Sequence variants of a minibinder against a universal stress protein

The target was a universal stress protein from Hyphomicrobiales.

Target sequence: MYKSILVPVDIAEPEMAEPAIAAATSFAKASGGAVRLVYVRSLVPVTYMEFVPAGFDAEQQEDAEAKLAAIAAKIDLPEAQVSAKVLIGSVHGEVLAEADASGADLVVIGSHEPGILAYVIGSNASSIVRRAKCSVLVVR

Starting binder sequence: SNRAIPLIIKRIKDKDGKDMLRFIVLYEDGSVEVYDIDLKSPAVDEIVNKASNGVPIDFPKILQ

Backbone model:
């Protein structure tokens, strides 16, 4: 059924993504489909751009890519069915753009215990649900 | 007890071509509840916020 599954994750708190990754993995095992993890980096505020060393953005991108790849490597699927991508921008905007670009037919959003800060919360989750052209699964 | 496991959300159109969200709640006993809600309704924000925070959702109460 679901052949292309997108899972937003926060590399700073990889444990919080485990339920969403597990659900995505189960669907991909059943379908023979692929799972793509995405992490969205924040933009540097304009007021701080003068203090950013040359090459800082490239270093942050490479570090994030390495961390996300480490999370992806633990997924119980063949390597050919797993990918990882680091984006920069707003969480909901980049997730939606990547879902369209990759042809995702499912976006999986993890649920968190009350009082725990979540990477995809509130207005980001609502924006994804309202604007996605594909199905959205919230894992509770 | 009958626990709801996932919340599946699909974008659909009604008879008049109006954008709606279909909320599908699956329970462990195999039963299903389906709620079609106007895409622009503020109820969508409340439901999604509760779902993403693991909070119980009372669809009838929210939709009254």
């Amino acid at each position: 059924m679901y052949k292309s599954i997108l899972v937003p994750v926060d590399i700073a708190e990889p444990e919080m993504a485990e339920p969403a990754i597990a659900a995505a993995t189960s669907f991909a095992k059943a379908s023979g489909g692929a799972v793509r993890l995405v992490y969205v980096r924040s933009l540097v505020p304009v007021t701080y751009m003068e203090f950013v060393p040359a090459g800082f953005d490239a270093e942050q991108q490479e570090d994030a890519e390495a961390k996300l790849a480490a999370i992806a490597a633990k997924i119980d699927l063949p390597e050919a069915q797993v990918s990882a991508k680091v984006l920069i921008g707003s969480v909901h905007g980049e997730v939606l753009a990547e879902a369209d670009a990759s042809g995702a037919d499912l976006v999986v959003i993890g649920s968190h215990e009350p009082g725990i800060l979540a990477y995809v919360i509130g207005s980001n989750a609502s924006s994804i649900v309202r604007r996605a052209k594909c199905s959205v699964l919230v894992v509770r | 007890s009958n626990r709801a496991i996932p919340l599946i959300i699909k974008r659909i159109k009604d008879k008049d071509g109006k954008d709606m969200l279909r909320f599908i709640v699956l329970y462990e006993d195999g039963s299903v509840e389906v709620y079609d809600i106007d895409l622009k309704s503020p109820a969508v924000d409340e439901i999604v916020n509760k779902a993403s925070n693991g909070v119980p959702i009372d669809f009838p109460k929210i939709l009254q």

All structures, and the effect of every replacement, were computed predictions rather than measurements.

The first design carried p.Pro56Glu, at a binder loop proline that only grazed the target's Arg140. It scored about level with the starting sequence, which remained the best design so far. Glu56 also stayed at the fringe of that arginine, and the opposite charges formed no salt bridge.

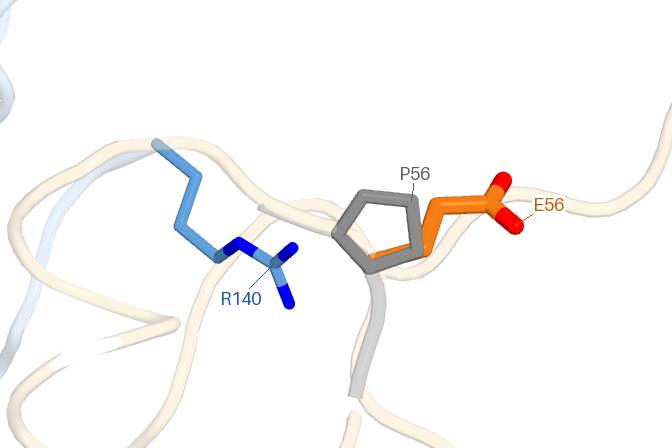
The replacement p.Pro56Glu near target Arg140, with the old side chain gray, the new one orange and the target residue blue. Here and below, any dashes link polar atoms that lie close in one sampled model; the description keeps to bonds found in a majority of the models.

In the binder's first strand, p.Ile9Val shortened a residue that packed against target Val129 and shared a backbone hydrogen bond with target Val136. Predicted affinity hardly moved, and Ile9 stayed. The variant could not be placed on the target with confidence, so its contacts offered no explanation.

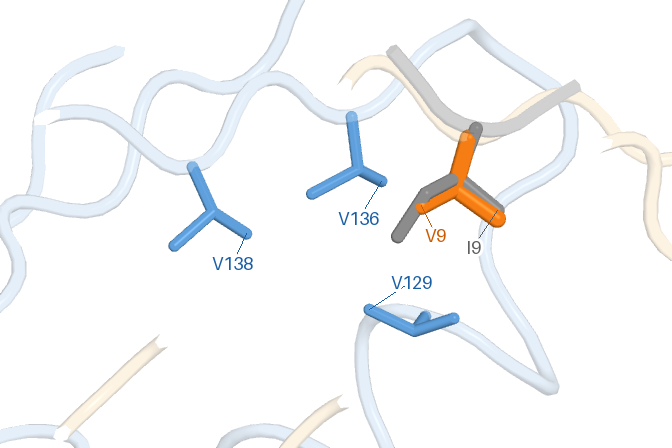
The site of p.Ile9Val, with target Val129, Val136 and Val138.

The replacement p.Ser52Val lay in the binder's first helix, where the serine made a backbone hydrogen bond with target His112. This design scored above the start and became the best so far. Val52 kept the bond, and binder Leu21 gained a contact with target Val129. A compact nonpolar side chain probably suited the largely hydrophobic surroundings better than a hydroxyl did.

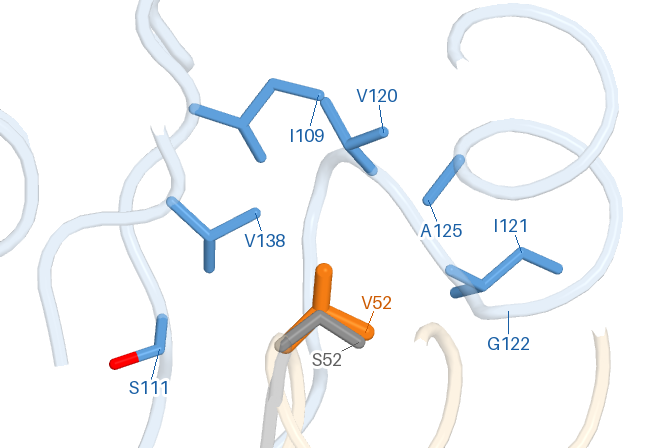
The replacement p.Ser52Val among target Ile109, Val120, Ala125 and Val138.

With Val52 in place, p.Ala51Leu enlarged the neighbouring helix residue, which had rested against target Val138. Predicted affinity fell, and the alanine was retained. No reliable binding arrangement emerged for Leu51, so crowding by the larger side chain was only a possible cause.

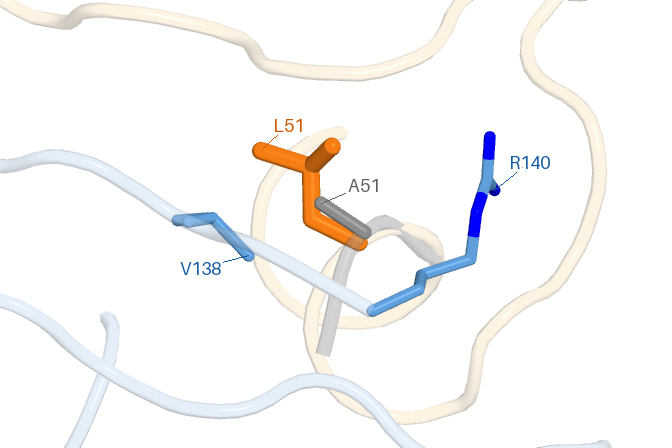
The replacement p.Ala51Leu beside target Val138 and Arg140.

Back on the first strand, p.Pro6Met replaced a proline that lay just within reach of target Leu137 and Val138. The design scored far above the best so far, and Met6 was carried forward. The methionine packed against target Leu137, binder Ile5 gained a backbone hydrogen bond with target Arg140, and binder Leu7 settled onto target Val138 and Arg140, although binder Ala51 lost its contact with Val138. Proline restricts the backbone and lacks an amide hydrogen, so its removal plausibly let the strand pair further along the target while methionine added nonpolar surface.

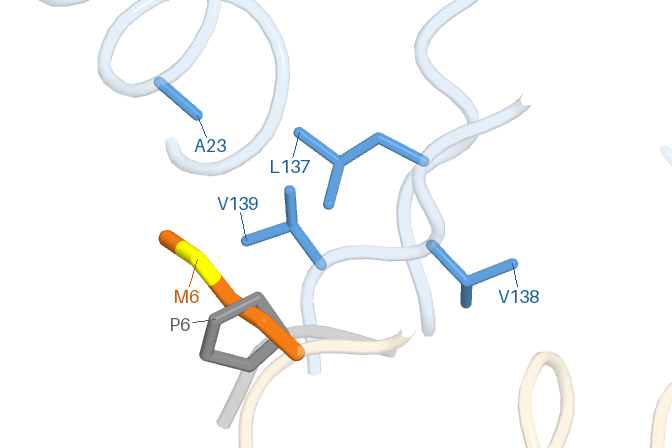
The replacement p.Pro6Met with target Ala23, Leu137, Val138 and Val139.

Next, p.Leu7Phe altered the strand residue that bonded to the backbone of target Val138 and lay against both Val138 and Arg140. Predicted affinity was essentially unchanged, so Leu7 remained. Phe7 made the same contacts, while binder Ile57 lost its packing against target Arg140. The ring apparently fitted but offered nothing beyond what leucine supplied.

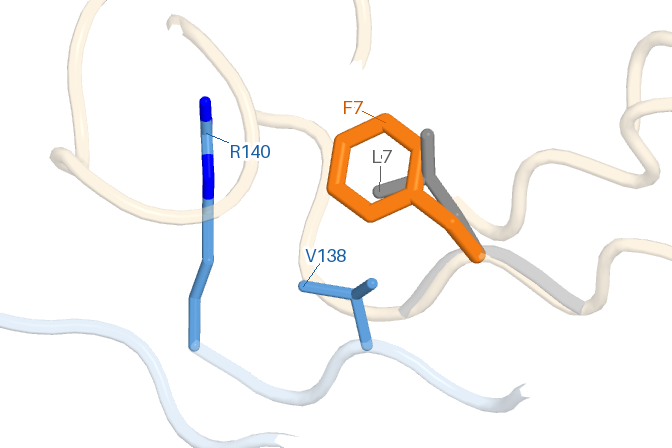
The replacement p.Leu7Phe next to target Val138 and Arg140.

In a binder loop, p.Ser41Ala removed the hydroxyl from a serine whose backbone hydrogen-bonded to target Arg130. The design scored on a par with the best so far and was set aside. Ala41 preserved the bond, as expected of a main-chain interaction, though binder Leu21 no longer met target Val129.

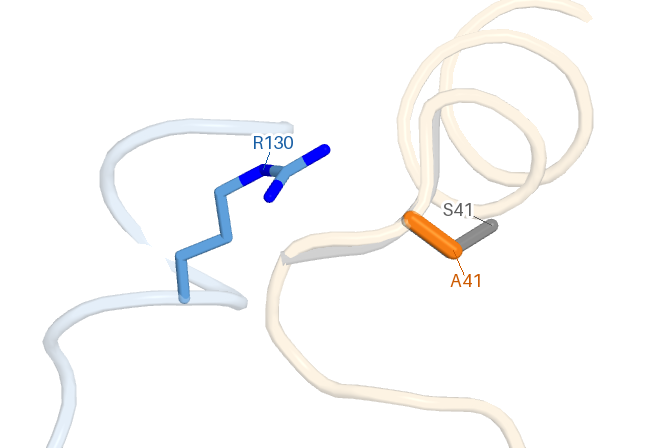
The site of p.Ser41Ala, with target Arg130.

The replacement p.Lys10Arg exchanged one positive residue for another on the first strand, where the lysine brushed target Ser135. Predicted affinity held steady, and the lysine was kept. Arg10 formed a hydrogen bond to that serine, perhaps worth little because water competes for such polar groups.

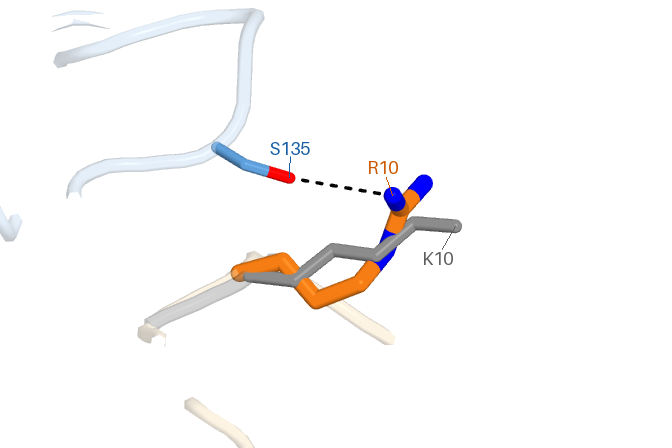
The replacement p.Lys10Arg near target Ser135.

At the same position, p.Lys10Glu reversed the charge of the lysine that skirted target Ser135. This design scored about the same as the best so far and was not adopted. Glu10 made only marginal contact with target Tyr2 and Ser135, and binder Leu21 came away from target Val129. Charge seemed to matter little here.

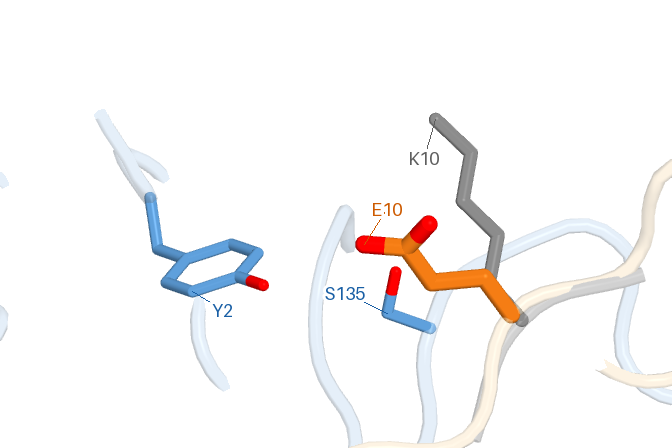
The replacement p.Lys10Glu with target Tyr2 and Ser135.

The next design, p.Val52Ser, restored the starting helix residue. By then Val52 hydrogen-bonded through its backbone to target Ser111 and His112 and packed against target Ala125. Predicted affinity fell, so the valine stayed. Ser52 still bonded to Ser111 and His112 but no longer packed against Ala125, and binder Leu7 and Leu21 lost their packing with target Val138 and Val129, respectively. This supported the inference that valine's nonpolar side chain was what counted.

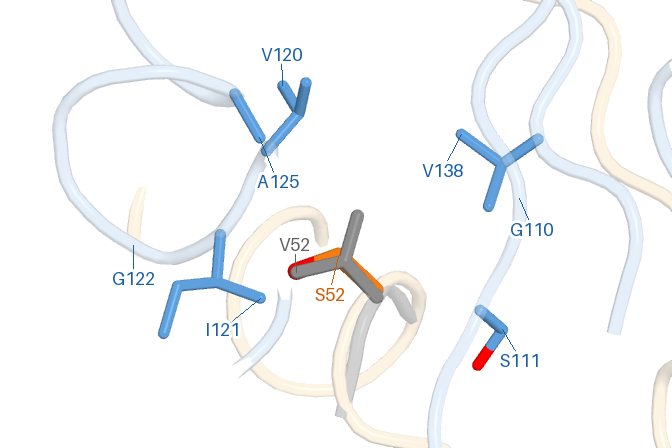
The replacement p.Val52Ser among target Ser111, Val120, Ala125 and Val138.

With p.Ile8Thr, a smaller, polar residue replaced a strand isoleucine that lightly touched target Tyr2, Ser135, Val136 and Leu137. The design scored alongside the best so far, which stood. Thr8 remained in slight contact with all of these but Ser135, and binder Leu7 stopped packing against target Val138. The isoleucine had probably contributed little that could be lost.

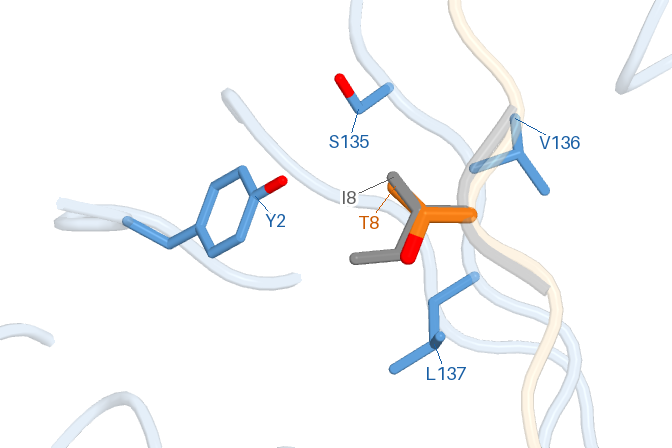
The replacement p.Ile8Thr with target Tyr2, Ser135, Val136 and Leu137.

The replacement p.Ile8Leu swapped that same isoleucine, with its glancing contacts to target Tyr2 and Ser135 through Leu137, for its isomer. Predicted affinity rose, making this the best design so far. Leu8 packed against target Leu137 and binder Met6 reached target Val139, while binder Leu21 lost target Val129. Leucine branches farther from the backbone than isoleucine or threonine, which may have put its bulk where the target could meet it.

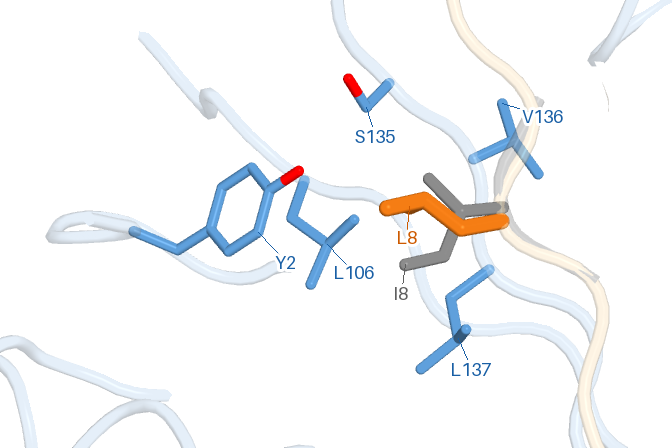
The replacement p.Ile8Leu near target Tyr2, Leu106 and Leu137.

On that background, p.Val52Phe put a ring in place of the helix valine, which packed against target Ala125 and Val138 and bonded through its backbone to target Ser111 and His112. The design scored far below the best so far and was dropped. Phe52 touched target Ile109, Val120, Ala125 and Val138 and kept the His112 bond, but lost the one to Ser111. Binder Asn49 left target Gly122, and binder Lys50 and Ala51 lost their backbone bonds to target Arg140, although binder Gly54 gained one. The ring probably made room for itself by displacing the end of the helix.

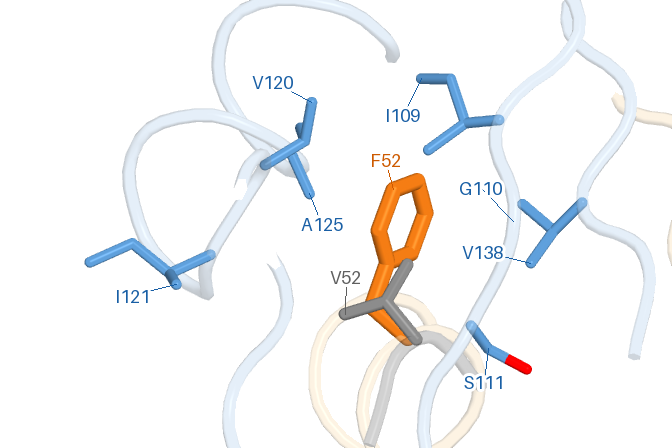
The replacement p.Val52Phe among target Ile109, Val120, Ala125 and Val138.

In the binder's first strand, p.Arg11Pro replaced an arginine whose side chain hydrogen-bonded to the backbone of target Arg130. Predicted affinity stayed much the same, and Arg11 remained. Pro11 gave up that bond and rested against target Cys134 instead. The new contact may have offset the loss, and proline was probably tolerated because this position lay beyond the stretch that paired with the target's backbone.

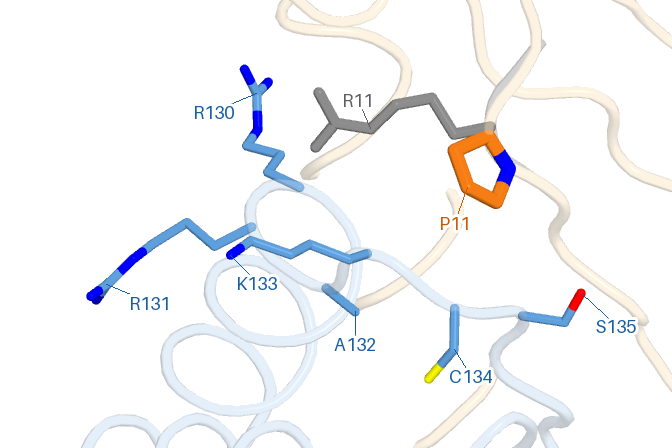
The replacement p.Arg11Pro with target Arg130 through Ser135.

The replacement p.Ala51Leu was then tried with Met6 and Leu8 present, where the alanine's backbone hydrogen-bonded to target Ser111 and Arg140. Predicted affinity fell steeply, and Ala51 was kept. Leu51 packed against target Val138 and Arg140 and held the Arg140 bond, but binder residues 51, 52 and 54 all lost their bonds to target Ser111, and binder Val52 came off target Val138. Both Leu51 designs were consistent with a helix that needed a small residue here to sit close.

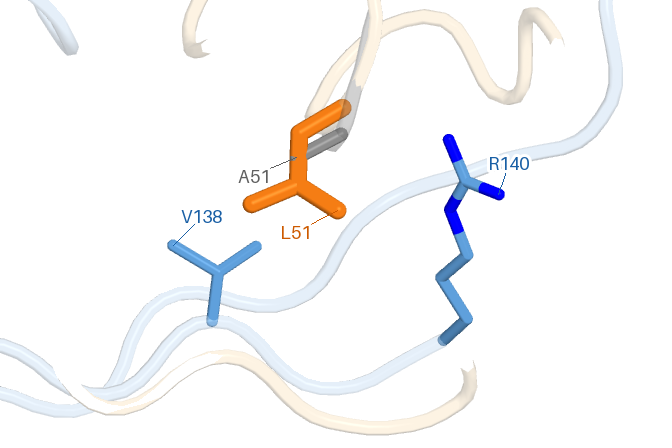
The replacement p.Ala51Leu alongside target Val138 and Arg140.

Another design revisited p.Ile9Val, at the strand isoleucine that still lay against target Val129 and bonded to the backbone of target Val136. It scored below the best so far, and Ile9 was retained. Val9 kept both contacts, but binder Ala4, Lys50 and Ala51 lost their backbone bonds to target Arg140, while Ala51 gained packing with target Val138. The local contacts did not explain the drop. The shorter side chain may have shifted the binder enough to break distant bonds that the starting sequence never had, which would fit the earlier neutral result.

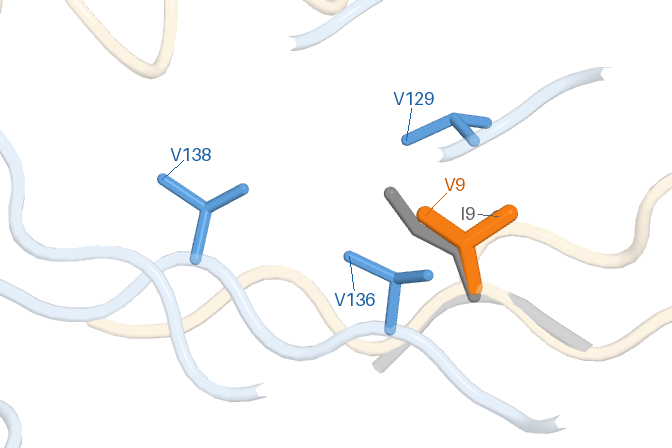
The replacement p.Ile9Val near target Val129, Val136 and Val138.

The best design overall carried p.Pro6Met + p.Ile8Leu + p.Ser52Val. It scored far above the start, and its interface was predicted with confidence.

Final binder sequence: SNRAIMLLIKRIKDKDGKDMLRFIVLYEDGSVEVYDIDLKSPAVDEIVNKAVNGVPIDFPKILQ

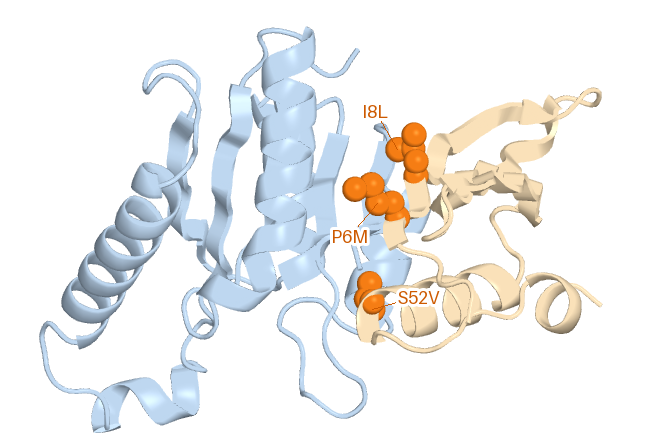
The whole final complex, with the target pale blue, the binder pale orange and the side chains that differ from the start as orange spheres.

The predictions favored a binder strand that paired with the target's strand, with the backbones of binder Ile5, Leu7 and Ile9 bonded to those of target Arg140, Val138 and Val136. Along it they preferred nonpolar side chains with enough reach: methionine at binder position 6 against target Val139, leucine at 8 against target Leu137, and isoleucine at 9 against target Val129, with either leucine or phenylalanine at 7. In the binder helix they favored a small alanine at 51 and a compact, nonpolar valine at 52, where the backbone approached target Ser111, His112 and Arg140. Binder Leu39, Val44 and Asp45 gathered around target Arg130, the aspartate forming a salt bridge, and binder Val48 packed against target Ala125, Ser126 and Val129, though none of these four was varied.

The replacements tried at binder positions 10, 11, 41 and 56 made little difference to predicted affinity. The predictions argued against proline at 6, serine at 52 and, in the final background, valine at 9. They weighed heavily against leucine at 51 and phenylalanine at 52, where added packing came with the loss of backbone hydrogen bonds nearby.